A methionine on a loop, close beside an acid-rich helix, marked the site where an antibody Fv was modelled against a sporadic carbohydrate cluster protein of the TIGR04323 family. All structures and binding outcomes here were computed, and none came from an assay.

Target sequence: MAERAGHRGYIGARPLNGSRTPQHVQNIVIRDYARRKNLHYLLSAAEHTMPGSYMVLEDILDELPRLRGLILYSIFMLPPDEARRRKIYDRVLSEGCDLHAAVEEITLSSRDNIQAVEDILLVNKFATIL

Starting antibody: VH: QVQLQESGPGLVKPSETLSLTCTVSGFSVSDDYVHWVRQAPGKGLEWLGVINSDGNTAYNTPFTSRLTISVDTSKNQFSLKLSSVTAADTAVYYCARRNFLGLDHWGQGTLVTVSS VL: EIVLTQSPDFQSVTPKEKVTITCRASQSVIGYLHWYQQKPDQSPKLLIKHDFERESGIPSRFSGSGSGTDFTLTINSLEAEDAATYYCQQSTSLPLTFGQGTKLEIK

Backbone model:
Amino acid sequence: MAERAGHRGYIGARPLNGSRTPQHVQNIVIRDYARRKNLHYLLSAAEHTMPGSYMVLEDILDELPRLRGLILYSIFMLPPDEARRRKIYDRVLSEGCDLHAAVEEITLSSRDNIQAVEDILLVNKFATIL
Amino acid sequence: QVQLQESGPGLVKPSETLSLTCTVSGFSVSDDYVHWVRQAPGKGLEWLGVINSDGNTAYNTPFTSRLTISVDTSKNQFSLKLSSVTAADTAVYYCARRNFLGLDHWGQGTLVTVSS
Amino acid sequence: EIVLTQSPDFQSVTPKEKVTITCRASQSVIGYLHWYQQKPDQSPKLLIKHDFERESGIPSRFSGSGSGTDFTLTINSLEAEDAATYYCQQSTSLPLTFGQGTKLEIK
Repeated sequence: MAERAGHRGYIGARPLNGSRTPQHVQNIVIRDYARRKNLHYLLSAAEHTMPGSYMVLEDILDELPRLRGLILYSIFMLPPDEARRRKIYDRVLSEGCDLHAAVEEITLSSRDNIQAVEDILLVNKFATIL
Repeated sequence: QVQLQESGPGLVKPSETLSLTCTVSGFSVSDDYVHWVRQAPGKGLEWLGVINSDGNTAYNTPFTSRLTISVDTSKNQFSLKLSSVTAADTAVYYCARRNFLGLDHWGQGTLVTVSS
Repeated sequence: EIVLTQSPDFQSVTPKEKVTITCRASQSVIGYLHWYQQKPDQSPKLLIKHDFERESGIPSRFSGSGSGTDFTLTINSLEAEDAATYYCQQSTSLPLTFGQGTKLEIK
């Protein structure tokens, strides 16, 4: 069996919480996160500008058997639907991988981490309603 | 089991609108994306566009002014309309599903000839 | 738009020989390069995904390799049933693009 490579970065072109961060800045943030966590950073894949697209995220999920995990630029790049997010968590954990969010400094490596991730998404939802 | 099947008229007159339907079964429309690809006789494959279950689309640049892809989830059907056709639009038209990194399931294709 | 250029366009090959088809991308596709086989009057069939991962049911004589911009499909011992047109395709960015195709013929 081939050895697992490292962590695939995931960046986007669509605005995130009303802000558009240039992709090269997103890559700098991911690269610094990977260095600080002693992760082997692979080149990032960029999600398409098509509204509602998670095709690239799904491609990374299919790559997981060859990876150690993935590093999102931000946790808010996950789909807004909780059921869809839970499928993503299940897929990552079932492959023996982990999921990181560089901006939020979060790691999901076991089922115990799911609530912490969901809590951050909930808090932001509450703040944006104001 | 995943199945896709294209249907529509085989002959379309120049300047008219080509209209095709892709009927799908064996997968959840909300979990996947449907792509349209065409192939002119003796030529290569050309990607036309993609749609998700919410009706969001992306089109290949040459087609943005003429192409409409739509979905009717109650009928498990996807539709393609290409307006103002010419002989250059004569091709076999495929619908295909993207699962994982490739287009792993394709319809049988339907030949559309643009001729007066 | 990422342009994929295949080589050769056409190859006539003796059975049991090794066949190599190349695909060069105009920019990095980050391992999201796929290979399809298309026999006359048939839909394309996915052979290889993720540069080298064979689809279920694909014979082991088919293999993919490469990275970044240069990719290769190899058929180690050509069989008569392998006569077809082969396409590479990238899924790194929209629009999805295909190579122009490589037609293999049996001598």

Numbering is sequential along each chain. Antibody residues are marked heavy or light, and unmarked residues are the target's.

At the start, heavy Tyr33, Val50, Asn52 and Ala58 surrounded that methionine, Met50, while heavy Asn56 met its neighbor Pro51. Along the helix, heavy Arg98 paired with Asp59, and light Tyr32 and His50 reached Glu63. Each mutant was built on the running best, initially this antibody.

The first mutant combined heavy Y33R, N52H and T57A with light I30F. According to the prediction, it was far worse at holding the target. Heavy Tyr33 had covered Met50 and Met55 and hydrogen-bonded to Arg84 and the Tyr54 backbone, while light Ile30 had rested on Leu43. The mutant could not be placed reliably. An arginine near Arg84 might have been repelled, but no replacement was isolated.

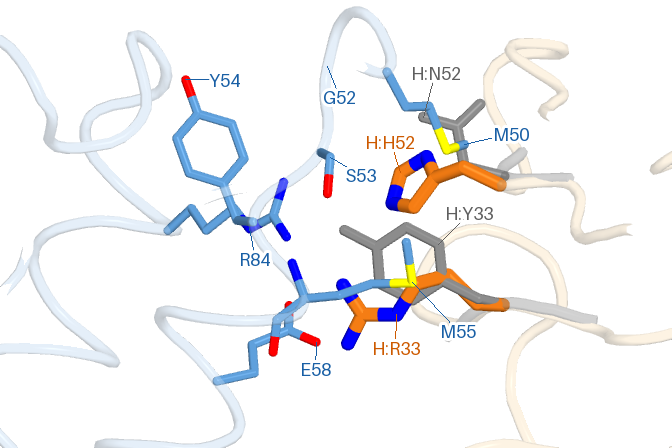
Heavy Y33R and N52H laid onto the earlier pose, with old side chains gray, new ones orange, and target residues including Met50, Met55 and Arg84 blue. These views use one predicted model apiece and draw its polar contacts as dashes; only those that persist from model to model count as bonds in the text.

Heavy N56V amounted to a large downgrade in predicted binding. The asparagine had touched Pro51 and hydrogen-bonded to its backbone, and with valine no dependable pose emerged. A branched hydrocarbon side chain cannot make that bond and may have fitted the loop poorly.

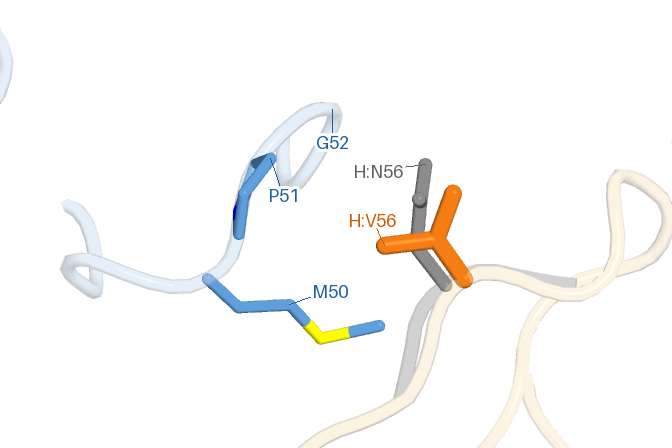
Heavy N56V beside Met50, Pro51 and Gly52.

Against the running best, heavy N56D with light S91A, T92A and L94Y was predicted to leave a far poorer binder. Aspartate lacks the amide donor of the asparagine that had met Pro51, and tyrosine is bulkier than the leucine that had lain against His48. Without a trustworthy pose, the cause stayed open.

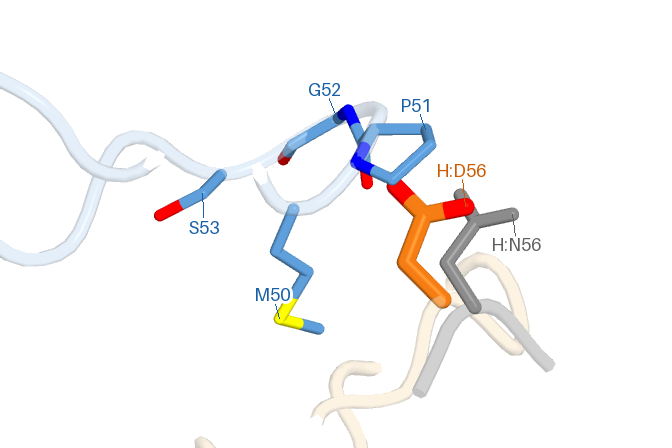
Heavy N56D laid onto the earlier pose near Met50, Pro51, Gly52 and Ser53.

For heavy F100Y, the computed effect on binding was neutral. Phenylalanine had only grazed Asp59, Asp62 and Arg91, whereas tyrosine settled against Glu58 and Asp62. Heavy Leu101 also closed on Asp62, but light Tyr32 lost its packing on Glu63, perhaps offsetting the gains. The replacement was not kept.

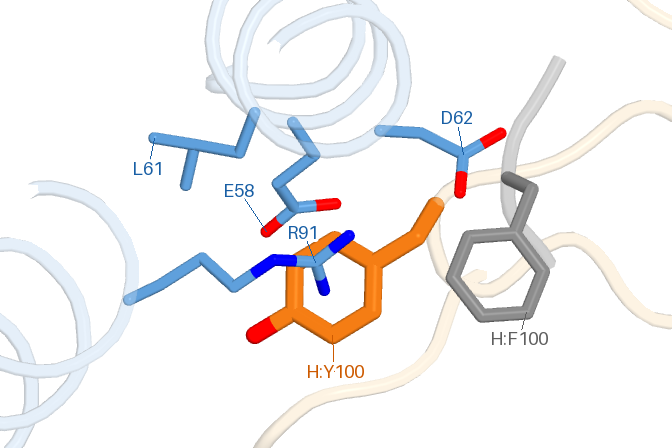
Heavy F100Y among Glu58, Leu61, Asp62 and Arg91.

Heavy A58G, by the prediction, made the antibody much worse at holding the target. Alanine had packed against Met50, and the glycine mutant had no reliable placement. Removing the methyl group may have cost a hydrophobic contact, loosened the backbone, or both.

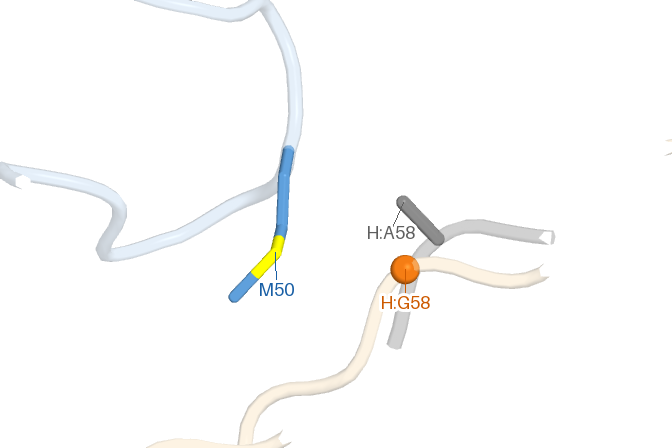
Heavy A58G next to Met50.

Heavy I51N with F100N counted as a neutral change in modelled binding and was set aside. Heavy position 51 brushed Met50 with either residue, while heavy Asn100 lay against Asp62. Heavy Arg98 gained a hydrogen bond to His48, but the light chain gave up packing on Asp62 and Glu63.

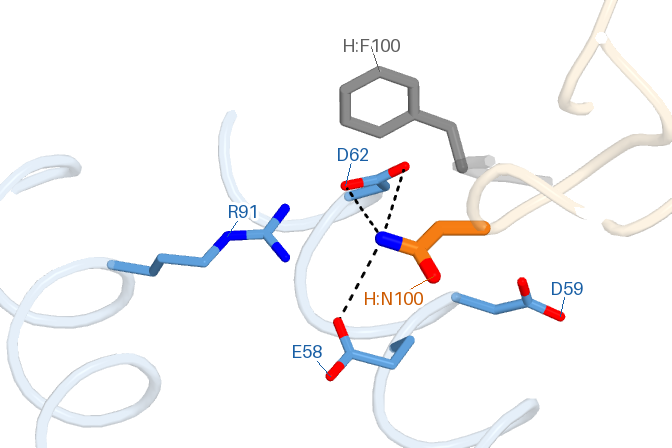
Heavy F100N with Glu58, Asp59, Asp62 and Arg91.

Compared with the running best, heavy Y33N plus T57V was expected to bind far more weakly. No convincing pose was found. The threonine had scarcely reached Met50, whereas the tyrosine had spanned both methionines and bonded to Arg84. Loss of the ring was thus the likelier cause, though it was not tested alone.

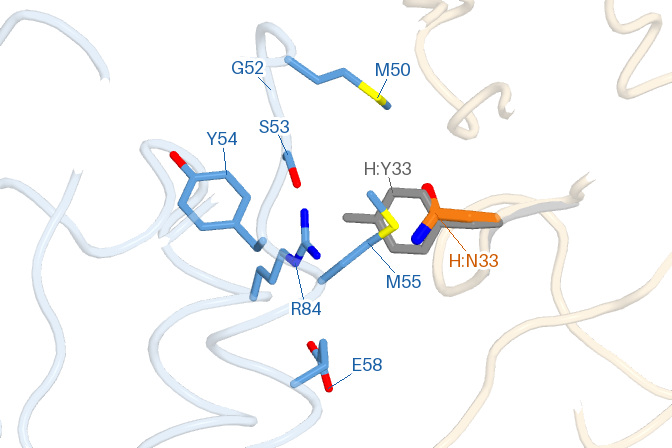
Heavy Y33N facing Met50, Tyr54, Met55 and Arg84.

The predicted effect of heavy N56Y, T57A, R98Y and F100Y together was strongly unfavorable. Heavy Tyr98 still touched Met55 but offered Asp59 a neutral hydrogen bond in place of a salt bridge. Heavy Tyr56 lacked the bond to Pro51, and heavy Tyr33 lost its bond to Arg84. New contacts, including those of heavy Tyr100 with Asp62, apparently did not compensate.

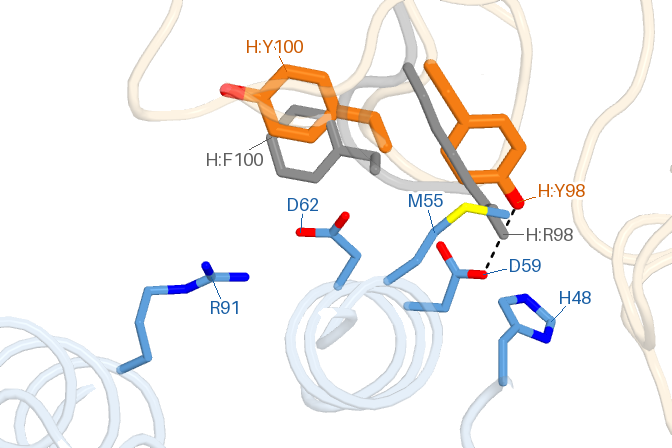
Heavy R98Y and F100Y near Met55, Asp59, Asp62 and Arg91.

According to the prediction, heavy R98G greatly weakened the antibody's hold. Arginine had lain against Met55 and paired its positive charge with Asp59. Glycine can do neither, a plausible explanation, although the mutant's pose was too uncertain to inspect.

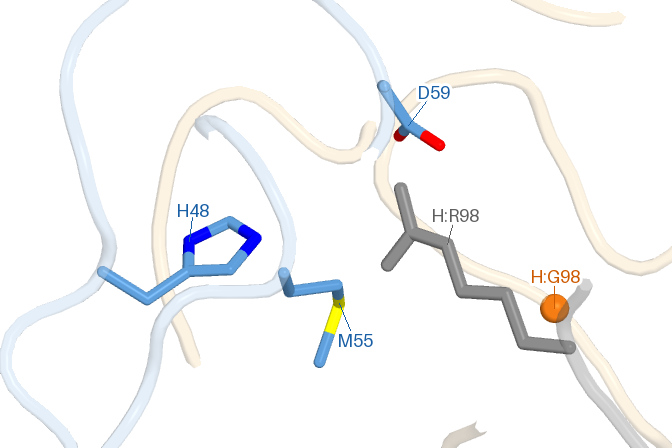
Heavy R98G with His48, Met55 and Asp59.

Heavy T57V with light L94I was a downgrade to computed binding. The valine skimmed Met50 as threonine had, and isoleucine met His48 as leucine had. Light Tyr32 lost its packing on Glu63, but that had also happened in neutral mutants, so the contacts did not explain the decline.

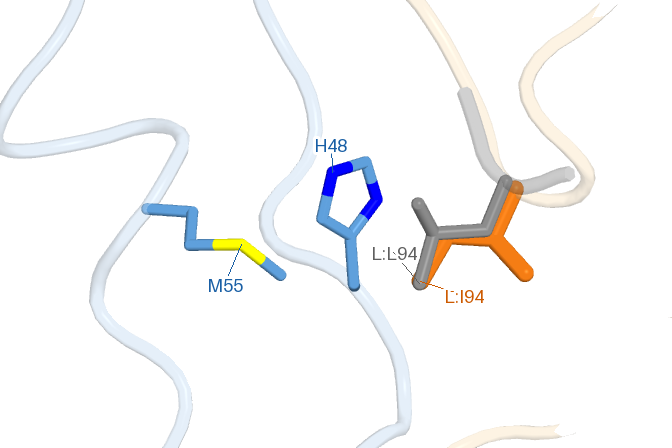
Light L94I beside His48 and Met55.

Against the running best, still the starting antibody, heavy L101S was predicted to give a better binder. Leucine had hardly reached Asp59 and Asp62, whereas serine hydrogen-bonded to the former and packed against the latter. A small hydroxyl side chain probably suited these carboxylates better than a bulky hydrocarbon. Heavy Asn52 also gained a bond to the Gly52 backbone, while some light-chain contacts with Glu63 and Arg66 lapsed. The serine was carried forward.

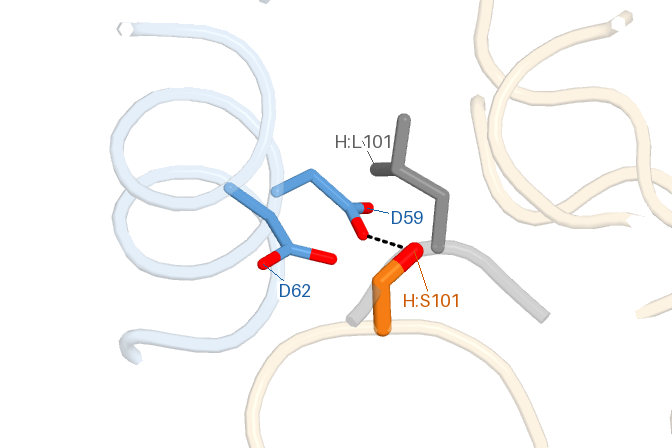
Heavy L101S next to Asp59 and Asp62.

For heavy N56Y with R98Y, the modelled effect on binding was highly unfavorable. The rings preserved packing on Pro51 and Met55, respectively, but the hydrogen bonds to those residues' backbones disappeared, and the Asp59 salt bridge became a hydrogen bond. Bulk seemed a poor substitute for matched polar groups, though the blame could not be divided.

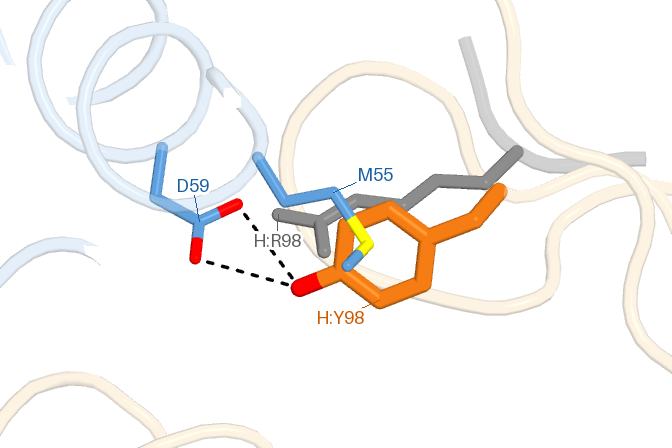
Heavy R98Y against Met55 and Asp59.

Heavy F100Y with light G31V made the antibody better at holding the target, by the prediction, and both were retained. Valine reached Glu63, where glycine had made no lasting contact. Tyrosine kept the ring's packing on Glu58 and Leu61 but left Asp62. Heavy Ser101 gained a backbone bond to Asp62 and light Ile30 met Ala45, although light Glu53 lost a salt bridge to Arg66. The tyrosine's earlier neutrality hinted at a role for valine, but the background had since changed.

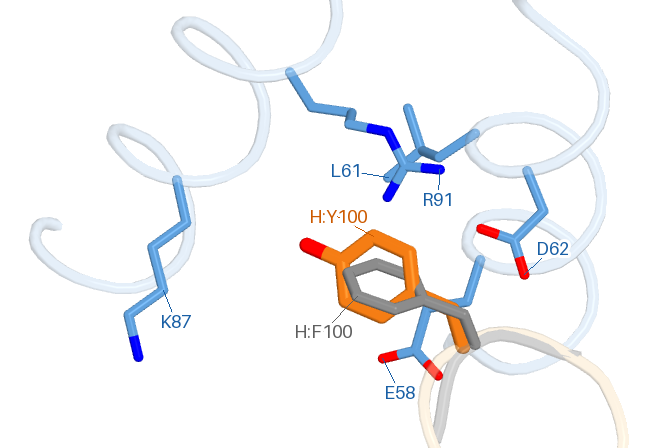
Heavy F100Y near Glu58, Leu61, Asp62 and Arg91.

Heavy V50A could be regarded as neutral for predicted binding and was not adopted. Valine had pressed on Met50 and Met55, while alanine merely brushed Met50. The surrounding residues presumably covered the methionines well enough.

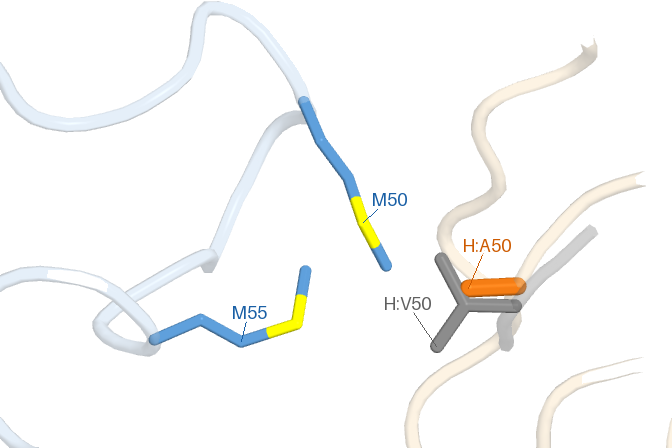
Heavy V50A with Met50 and Met55.

Heavy S101G with light F52Y was predicted to bind about as well as the running best, which stood. Serine's bonds to Asp59 and Asp62 gave way to a backbone bond from glycine to Asp59. Tyrosine added a hydrogen bond to the ring's packing on Arg66, and light His50 gained bonds to Asp62 and Arg66. Gains and losses may have cancelled.

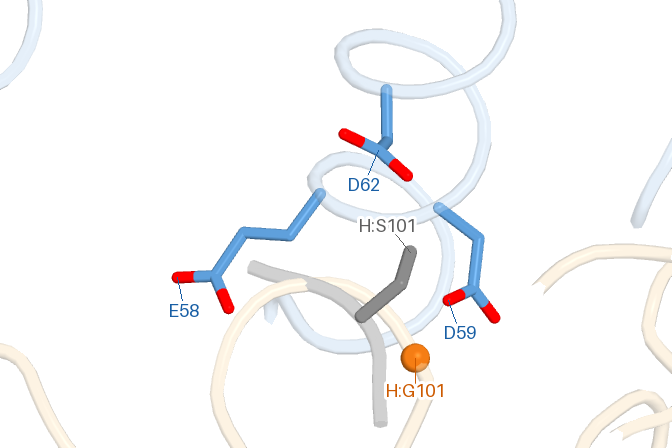
Heavy S101G beside Glu58, Asp59 and Asp62.

The computed effect of heavy V29I with light F52S, E55L and L96Y was favorable for binding, and this mutant became the running best. Light Ser52 exchanged ring packing on Arg66 for a hydrogen bond, and the light His50 backbone also bonded to that arginine. Light Tyr96 just reached Met55, while heavy position 29 and light position 55 had no steady target contact before or after. Heavy Ser101 lost its bond to Asp59 and its backbone bond to Asp62. Polar partners may have suited Arg66, but no single replacement could be credited.

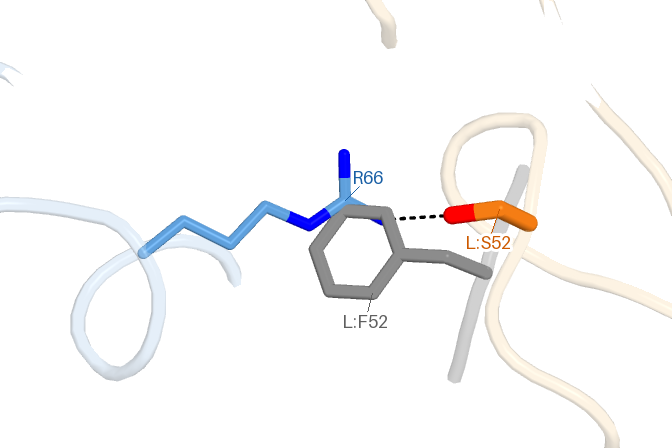
Light F52S facing Arg66.

According to the prediction, heavy N99L and Y100F with light S52F and T92S left the antibody no better or worse at holding the target, and none was kept. Heavy Phe100 retained Arg91 but lost Asp62, and light Phe52 went back to packing on Arg66. The other replacements made only glancing contacts, while heavy Ser101 recovered its lost bonds. The serine hydroxyl at light position 52 thus seemed dispensable in this combination.

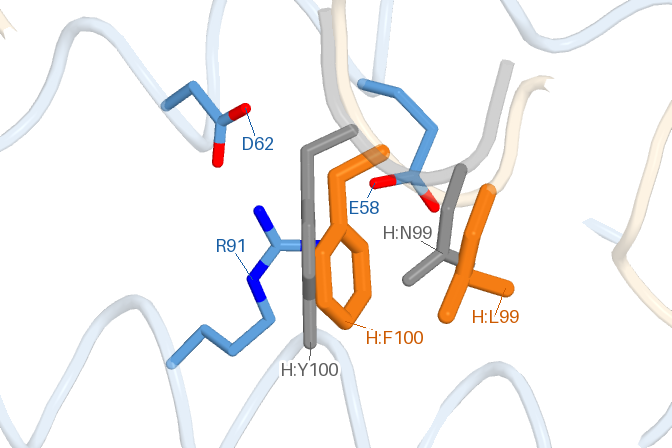
Heavy Y100F and N99L near Glu58, Asp62 and Arg91.

The best design overall carried heavy V29I, F100Y and L101S with light G31V, F52S, E55L and L96Y. It was predicted to bind far better than the starting antibody, with a confidently modelled interface.

Final antibody: VH: QVQLQESGPGLVKPSETLSLTCTVSGFSISDDYVHWVRQAPGKGLEWLGVINSDGNTAYNTPFTSRLTISVDTSKNQFSLKLSSVTAADTAVYYCARRNYSGLDHWGQGTLVTVSS VL: EIVLTQSPDFQSVTPKEKVTITCRASQSVIVYLHWYQQKPDQSPKLLIKHDSERLSGIPSRFSGSGSGTDFTLTINSLEAEDAATYYCQQSTSLPYTFGQGTKLEIK

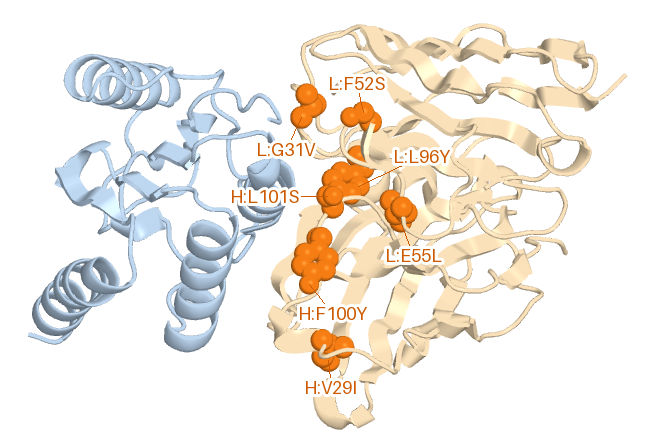
The whole final complex, with the target pale blue, the antibody pale orange, and side chains that differ from the start as orange spheres.

Around Met50 and Met55, the predictions favored keeping the original heavy-chain core. Heavy Tyr33 supplied a ring with hydrogen-bonding ability, heavy Ala58 a methyl group, and heavy Arg98 a long, positive side chain spanning Met55 and Asp59. Asparagine was preferred at heavy position 56, although its bond to Pro51 was absent from the final model, so shape may have mattered too. Glycine at heavy 58 or 98 and valine at heavy 56 were the clearest things to avoid, each costly alone. The case for heavy Tyr33 rested on combined replacements, and heavy Val50 tolerated trimming.

Along the helix from Asp59 to Arg66, the predictions allowed more freedom. They favored a small residue such as serine over leucine at heavy position 101 and, as parts of combinations, light Val31 against Glu63 and light Ser52 beside Arg66. Heavy position 100 accepted phenylalanine, tyrosine or asparagine. In the final model, light Tyr32 and His50 lined this helix, and salt bridges joined light Lys49 to Asp62, light Asp51 to Arg66 and, further off, heavy Asp31 to Lys87. Predicted binding was best served by an intact fit around the methionine loop and complementary polar groups along the charged helix.